The target was a bacterial lipocalin-like domain-containing protein. Its binding site combined aromatic and aliphatic side chains on β-strands with loops rich in glutamine.

Target sequence: MKNLFHSLALALVLMPAVASAQASLTPADAGDFMGTWTLTLDSPQGPFEQTLVLKDKAGKVVAEMTSQMQPDVQEVTDVSKDQESLVLKFAGNFQGNPFDAVITVSPDGADKAKVLFDINGGQFSMSGTGAKKR

Starting design, an 88-residue minibinder: SEEDRRRKLLAKLVVLAFAAQALIARAKRAFEETGNEEVYRKLKRFYRESIDRLFRRLANPGFDVEDLEREYERADRDYERLRREFNQ

Here is the predicted structure of the unmutated complex.
Amino acid sequence: MKNLFHSLALALVLMPAVASAQASLTPADAGDFMGTWTLTLDSPQGPFEQTLVLKDKAGKVVAEMTSQMQPDVQEVTDVSKDQESLVLKFAGNFQGNPFDAVITVSPDGADKAKVLFDINGGQFSMSGTGAKKR
Amino acid sequence: SEEDRRRKLLAKLVVLAFAAQALIARAKRAFEETGNEEVYRKLKRFYRESIDRLFRRLANPGFDVEDLEREYERADRDYERLRREFNQ
Repeated sequence: MKNLFHSLALALVLMPAVASAQASLTPADAGDFMGTWTLTLDSPQGPFEQTLVLKDKAGKVVAEMTSQMQPDVQEVTDVSKDQESLVLKFAGNFQGNPFDAVITVSPDGADKAKVLFDINGGQFSMSGTGAKKR
Repeated sequence: SEEDRRRKLLAKLVVLAFAAQALIARAKRAFEETGNEEVYRKLKRFYRESIDRLFRRLANPGFDVEDLEREYERADRDYERLRREFNQ
């Protein structure tokens, strides 16, 4: 954890803030969304992957996100459903620059989804796909 | 407005930072597998000198949004050059 950690340690701090809303979505309401998803997002710099795990935590759905660069699990507690789509809301901070994000996961066949990743109220958006791991 | 431009620039920089972090992780694995540290070292330096610098400037009062937008465009081009170098 030496030089690399020091160089990149403060690059991305995605913390569930005290102000993060706790959603009331139940595992039953989440249905087939529960489990592990690989999200592949199309960005101007090329595709990248996020792992999204929807879990039952004391009767409520929470999401855990990880990537290869961020091995620490980020917990997202603001998880809701809008019609047929799963909606995850979270906030982050890069060196004193707060931002907000919304991930929308919309079913697109068995174990597949369309994904939209909005940053700062959609000032920038990325689209992609999701695949559920069985 | 300038605040709208700032929020958009920040969002774009966040995405560039995500992409760079992912590429650094891939380059680290390649270095561990082959012993060739060159691209991994270049990417870490790029992140510190370009991406971290942009975040610091965005957080600093009195920034000039047009200047930061130009700096972002340079960083984006540098990222693409390094990504291509890694994929060779």

Binder helix 1 lay across target F48, F94, F99, I119, F124 and M126. Helix 2 met target F94–N97, and helix 3 reached target Q45. All structures, and every gain, loss or retention of binding, were computed rather than measured. Each trial was compared with the baseline, the best design up to that point.

## Trial 1: A25L and F55E

The A25L/F55E mutant was predicted to bind far less avidly than the baseline, the starting design. In helix 1, L25 kept alanine's contact with target Q68 but not M69. In helix 2, F55 had rested against target F94, Q95 and N97. E55 still reached F94 and Q95 and hydrogen-bonded to N97, but the backbone bonds from binder positions 55 and 59 to N97 disappeared. A carboxylate may be poorly suited beside F94, although neither substitution was isolated.

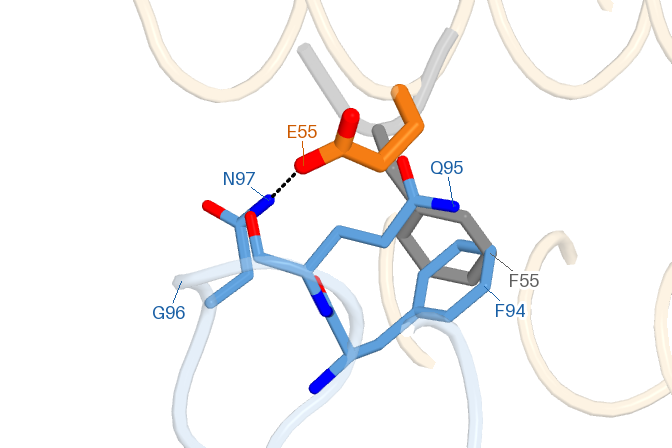
F55E near target F94, Q95, G96 and N97, with the old side chain gray, the new one orange and target residues blue. These views use one predicted model apiece and draw its polar contacts as dashes; a bond that most other predictions lack is treated as absent in the text.

## Trial 2: Q21V

The Q21V variant looked like a far worse binder in the prediction. In helix 1, Q21 had touched target M69 and hydrogen-bonded to Q70. Valine kept M69 and reached target F5 and L8, but could not form that bond. The position may prefer a longer, polar side chain to a branched hydrophobic one.

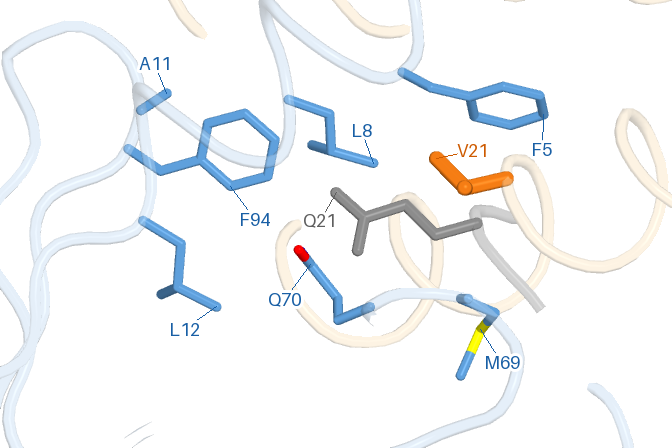
Q21V with target F5, L8, M69 and Q70.

## Trial 3: K8R and Q21E

The K8R/Q21E variant's affinity was estimated to be close to that of the baseline, which was retained. Binder K8 had lain against target Q123, whereas R8 hydrogen-bonded to its backbone. E21 kept target M69 but lost the bond to Q70. Unless R8 compensated, that bond was dispensable, suggesting that valine's shape or lack of polarity had mattered more.

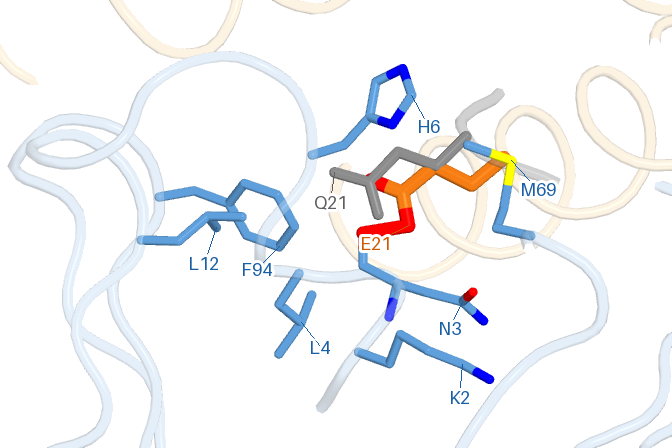
Q21E with target L12, M69 and F94.

## Trial 4: Y47F and F55D

With Y47F and F55D in place, the binder was predicted to underperform the baseline by a wide margin. In helix 2, Y47 had contacted target L8, while F47 only grazed target F94 and Q95. D55 kept F94, Q95 and the backbone bond to N97, and added another hydrogen bond to N97. Polar bonding again seemed a poor replacement for the aromatic ring, though Y47F may have contributed.

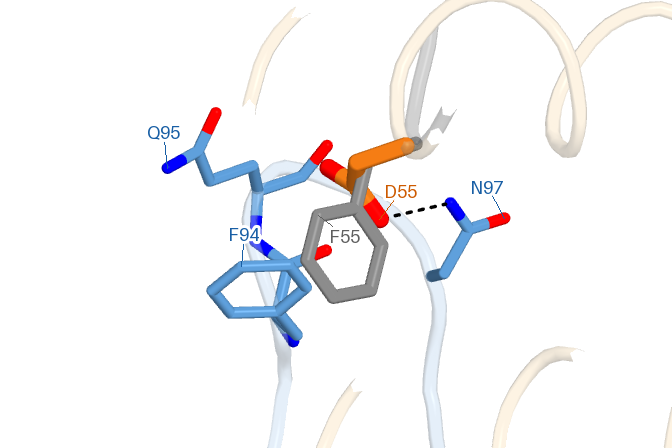
F55D with target F94, Q95 and N97.

## Trial 5: R83N

The R83N variant was expected to bind about as well as the baseline and was not adopted. In helix 3, R83 had only brushed target Q45, and asparagine made no lasting contact, consistent with a peripheral position.

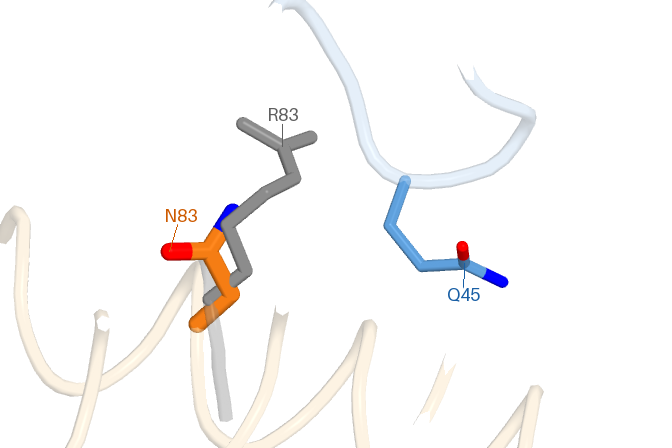
R83N with target Q45.

## Trial 6: R7K

Predicted affinity following R7K was maintained, and the baseline stood. In helix 1, R7 had formed a salt bridge with target D100 and both packed against and hydrogen-bonded to N120. Lysine retained only a backbone bond to N120, so the arginine's other interactions apparently added little.

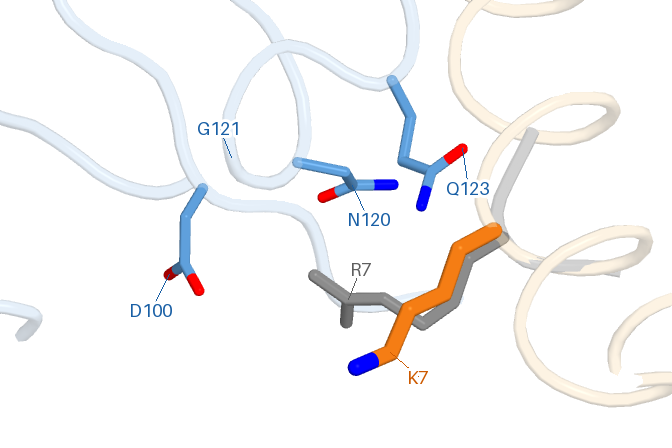
R7K with target D100, N120 and Q123.

## Trial 7: R56Q and D76E

The R56Q/D76E mutant was predicted to bind much as the baseline did and was not kept. Q56 turned arginine's marginal contact with target Q95 into a hydrogen bond, and E76 preserved aspartate's bond to target Q45. Binder Y79, however, lost its bond to the Q45 backbone. Such exchanges may count for little where water competes for the same groups.

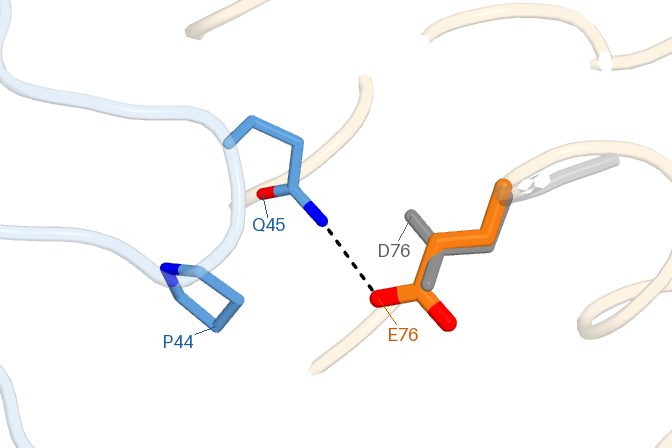
D76E with target P44 and Q45.

## Trial 8: L10F and A59T

The L10F/A59T variant looked neither better nor worse in the prediction, leaving the baseline unchanged. The larger F10 extended leucine's contact with target N97 to P98 and F99. T59 gave up alanine's contact with target G96 and its backbone bond to N97. The binder shifted on the target, and gains and losses may have cancelled.

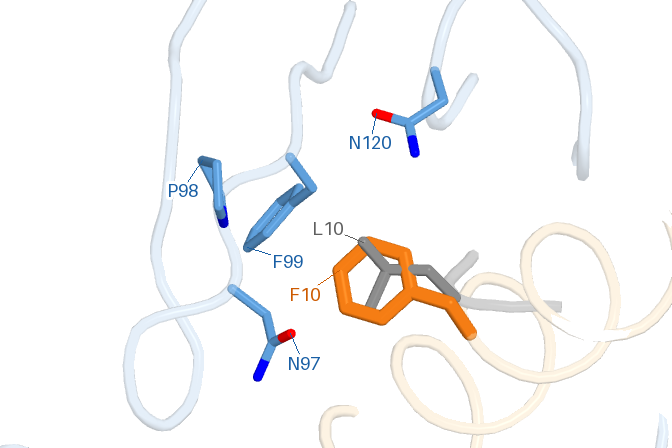
L10F with target N97, P98 and F99.

## Trial 9: E80M

The E80M variant's affinity was estimated to be higher, and it became the baseline. In helix 3, E80 had made no persistent contact, whereas methionine lay against target Q45. In helix 1, binder V14 gained target I119, F18 gained F99, and A19 moved from Q45 to F48. A flexible, uncharged side chain probably covered Q45 better, and the improved hydrophobic packing of helix 1 may have helped.

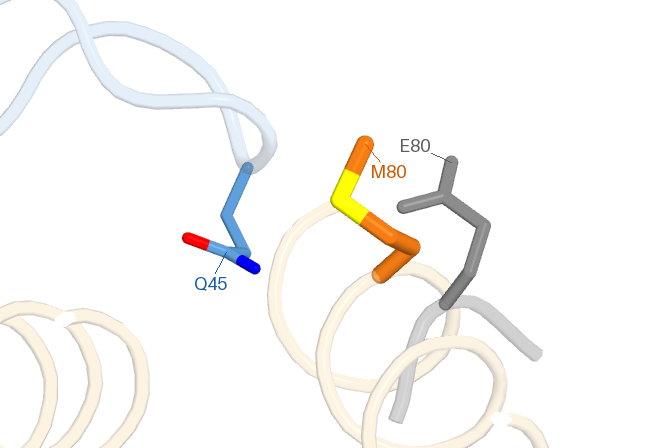
E80M with target Q45.

## Trial 10: F55T

With F55T in place, the binder was predicted to underperform the new baseline. Threonine still touched target F94 and Q95 but lost both the packing and the backbone bond with N97. The binder shifted, separating its V14 from target I119 and its F18 from F99. This single substitution isolated position 55 and suggested that the large ring helped seat the binder.

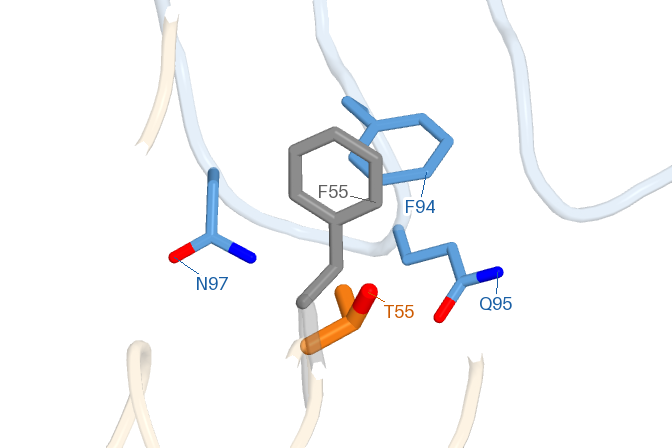
F55T with target F94, Q95 and N97.

## Trial 11: F18H and L58W

The F18H/L58W variant was expected to bind far worse. In helix 1, F18 had nestled among target F48, F99 and F117, of which histidine kept only F48. In helix 2, W58 pressed against target N97, which leucine had scarcely reached, and the binder shifted. A polar ring plausibly suited the aromatic cluster poorly, but the bulky tryptophan could also have been responsible.

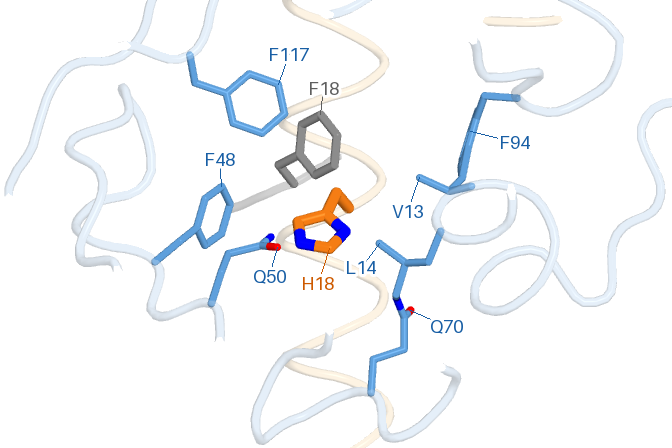
F18H with target F48, F94 and F117.

## Trial 12: V15A and Y79V

Predicted affinity following V15A and Y79V increased, and both were carried forward. A15 in helix 1 retained valine's contacts with target F124 and M126, and V79 in helix 3 retained tyrosine's contact with Q45. Binder R7 regained target N120, and binder K8 regained Q123. The smaller side chains may have let the helices settle more closely, but neither could be credited alone.

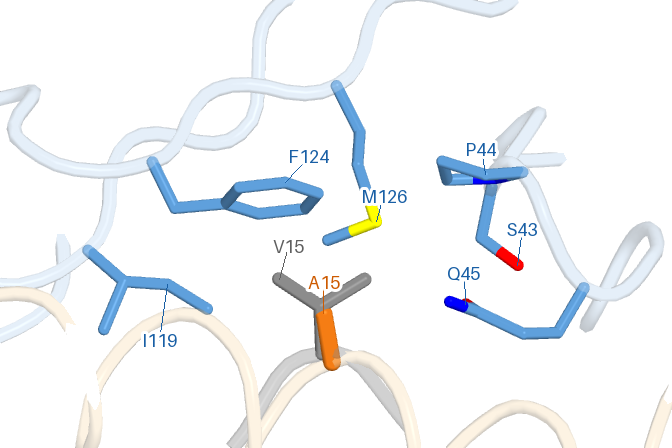
V15A with target I119, F124 and M126.

## Trial 13: L16M and Y47K

The L16M/Y47K mutant was predicted to bind more avidly and replaced the baseline. M16, like leucine, lay against target Q45. K47 lost tyrosine's contact with target L8 and formed no stable replacement. Meanwhile, binder A17 moved from target F94 to M69, and binder F18 gained S67 and M69. This repacking may have mattered, but the substituted residues' own contacts did not explain the gain.

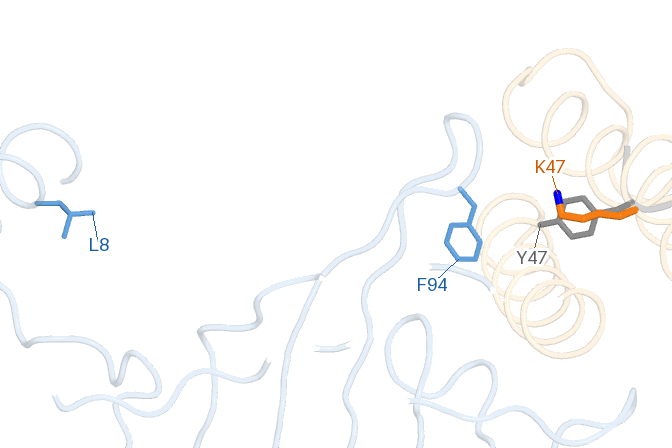
Y47K with target L8 and F94.

## Trial 14: R7F and F55L

The R7F/F55L variant looked like a far worse binder in the prediction. F7 kept the backbone bond to target N120 and added packing with N120 and Q123. L55 kept target F94, Q95 and the backbone bond to N97, but no longer packed against N97. Binder F18 also lost target S67 and F94. Hydrophobicity alone may not suffice at position 55, although R7F confounded the comparison.

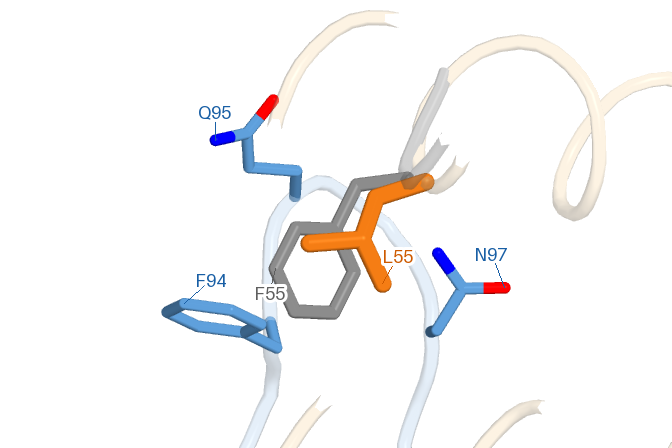
F55L with target F94, Q95 and N97.

## Trial 15: R7I and F18M

The R7I/F18M variant's affinity was estimated to be lower than the baseline's. I7 kept the backbone bond to target N120 and leaned against that residue. M18 retained target F48 and F117 but lost phenylalanine's contacts with S67, M69 and F94. A flexible chain probably filled this space less well than a ring, though the cost of R7I was not separated.

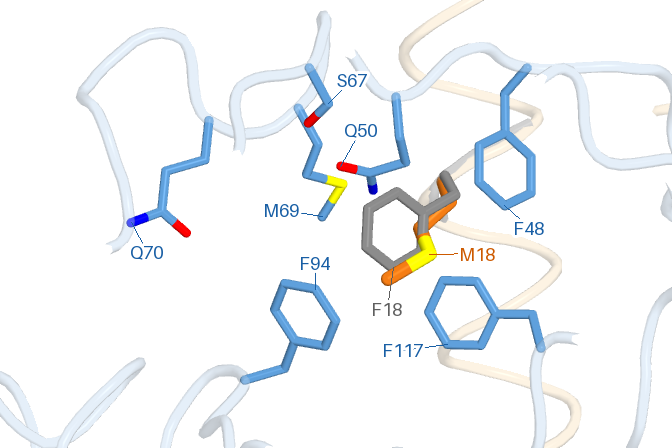
F18M with target F48, S67, M69, F94 and F117.

## Trial 16: L10M and A22S

With L10M and A22S in place, the binder was predicted to underperform the baseline. M10 added target F99 to leucine's contact with N97. S22 stayed against target F48, like alanine, and hydrogen-bonded to the P47 backbone, while binder F18 lost target S67. A hydroxyl beside F48 might be costly to desolvate, but the contacts gave no clear explanation.

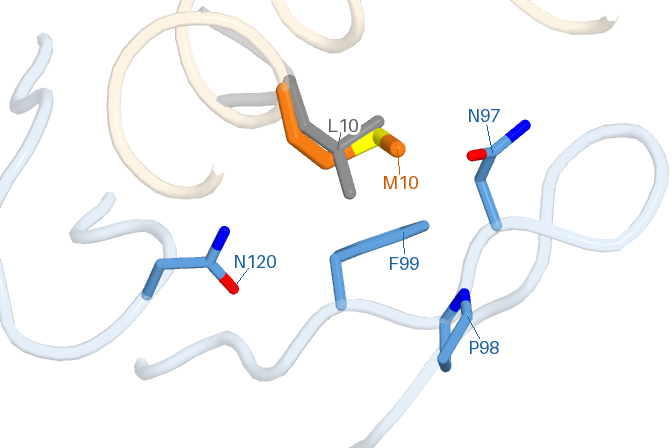
L10M with target N97, P98 and F99.

## Trial 17: A25E and R56I

The A25E/R56I variant was expected to bind about as well as the baseline and was not adopted. E25 touched target Q68 as alanine had, and I56, like arginine, only skimmed target Q95. Both positions appeared to be tolerant edges of the interface.

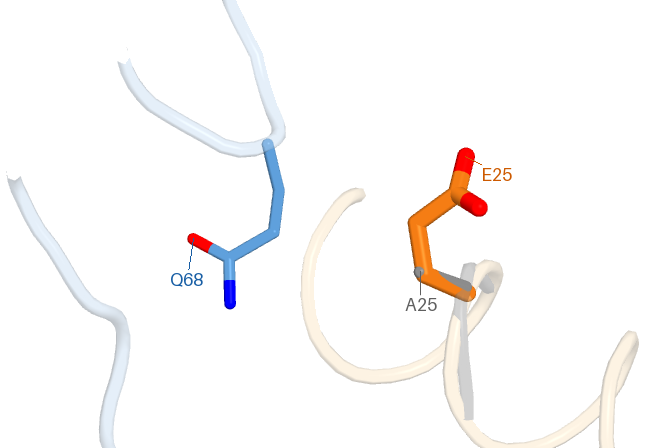
A25E with target Q68.

## Final design

The best design came from trial 13 and carried V15A, L16M, Y47K, Y79V and E80M. It was predicted to bind far better than the starting design, with a confidently modelled interface.

Final sequence: SEEDRRRKLLAKLVAMAFAAQALIARAKRAFEETGNEEVYRKLKRFKRESIDRLFRRLANPGFDVEDLEREYERADRDVMRLRREFNQ

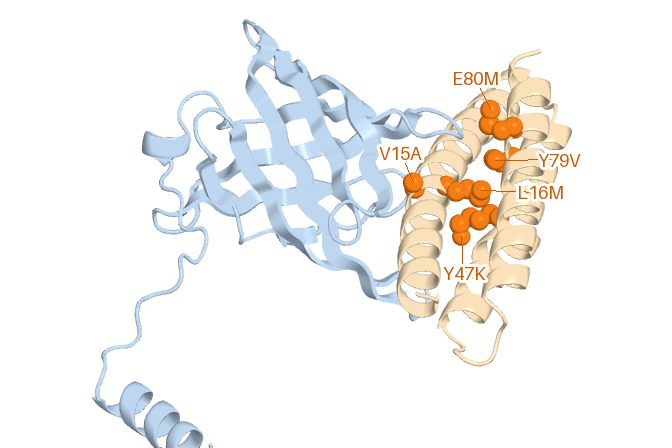
The final complex, with the target pale blue, the binder pale orange and side chains that differ from the start as orange spheres.

## What the target wants from a binder

The predictions favored a hydrophobic face on helix 1, with binder A11, V14, A15 and A22 against target F48, F94, F99, I119, F124 and M126. They also favored phenylalanine at binder position 18, among target F48, M69, F94 and F117, and at position 55, against F94, Q95 and N97. Every variant replacing either ring fared worse, although only F55T was tested alone.

Around target Q45, the predictions favored methionine at binder position 80, accompanied by M16, V79 and a hydrogen-bonding acid at 76. Position 21, beside target M69, suited a long polar side chain, and position 47 needed no aromatic contact. Binder positions 56 and 83 tolerated change, as did 7 with lysine and 25 with glutamate.

The predictions argued against valine at binder position 21, against smaller or polar residues at 18 and 55, and against counting on extra hydrogen bonds to make up for lost aromatic packing.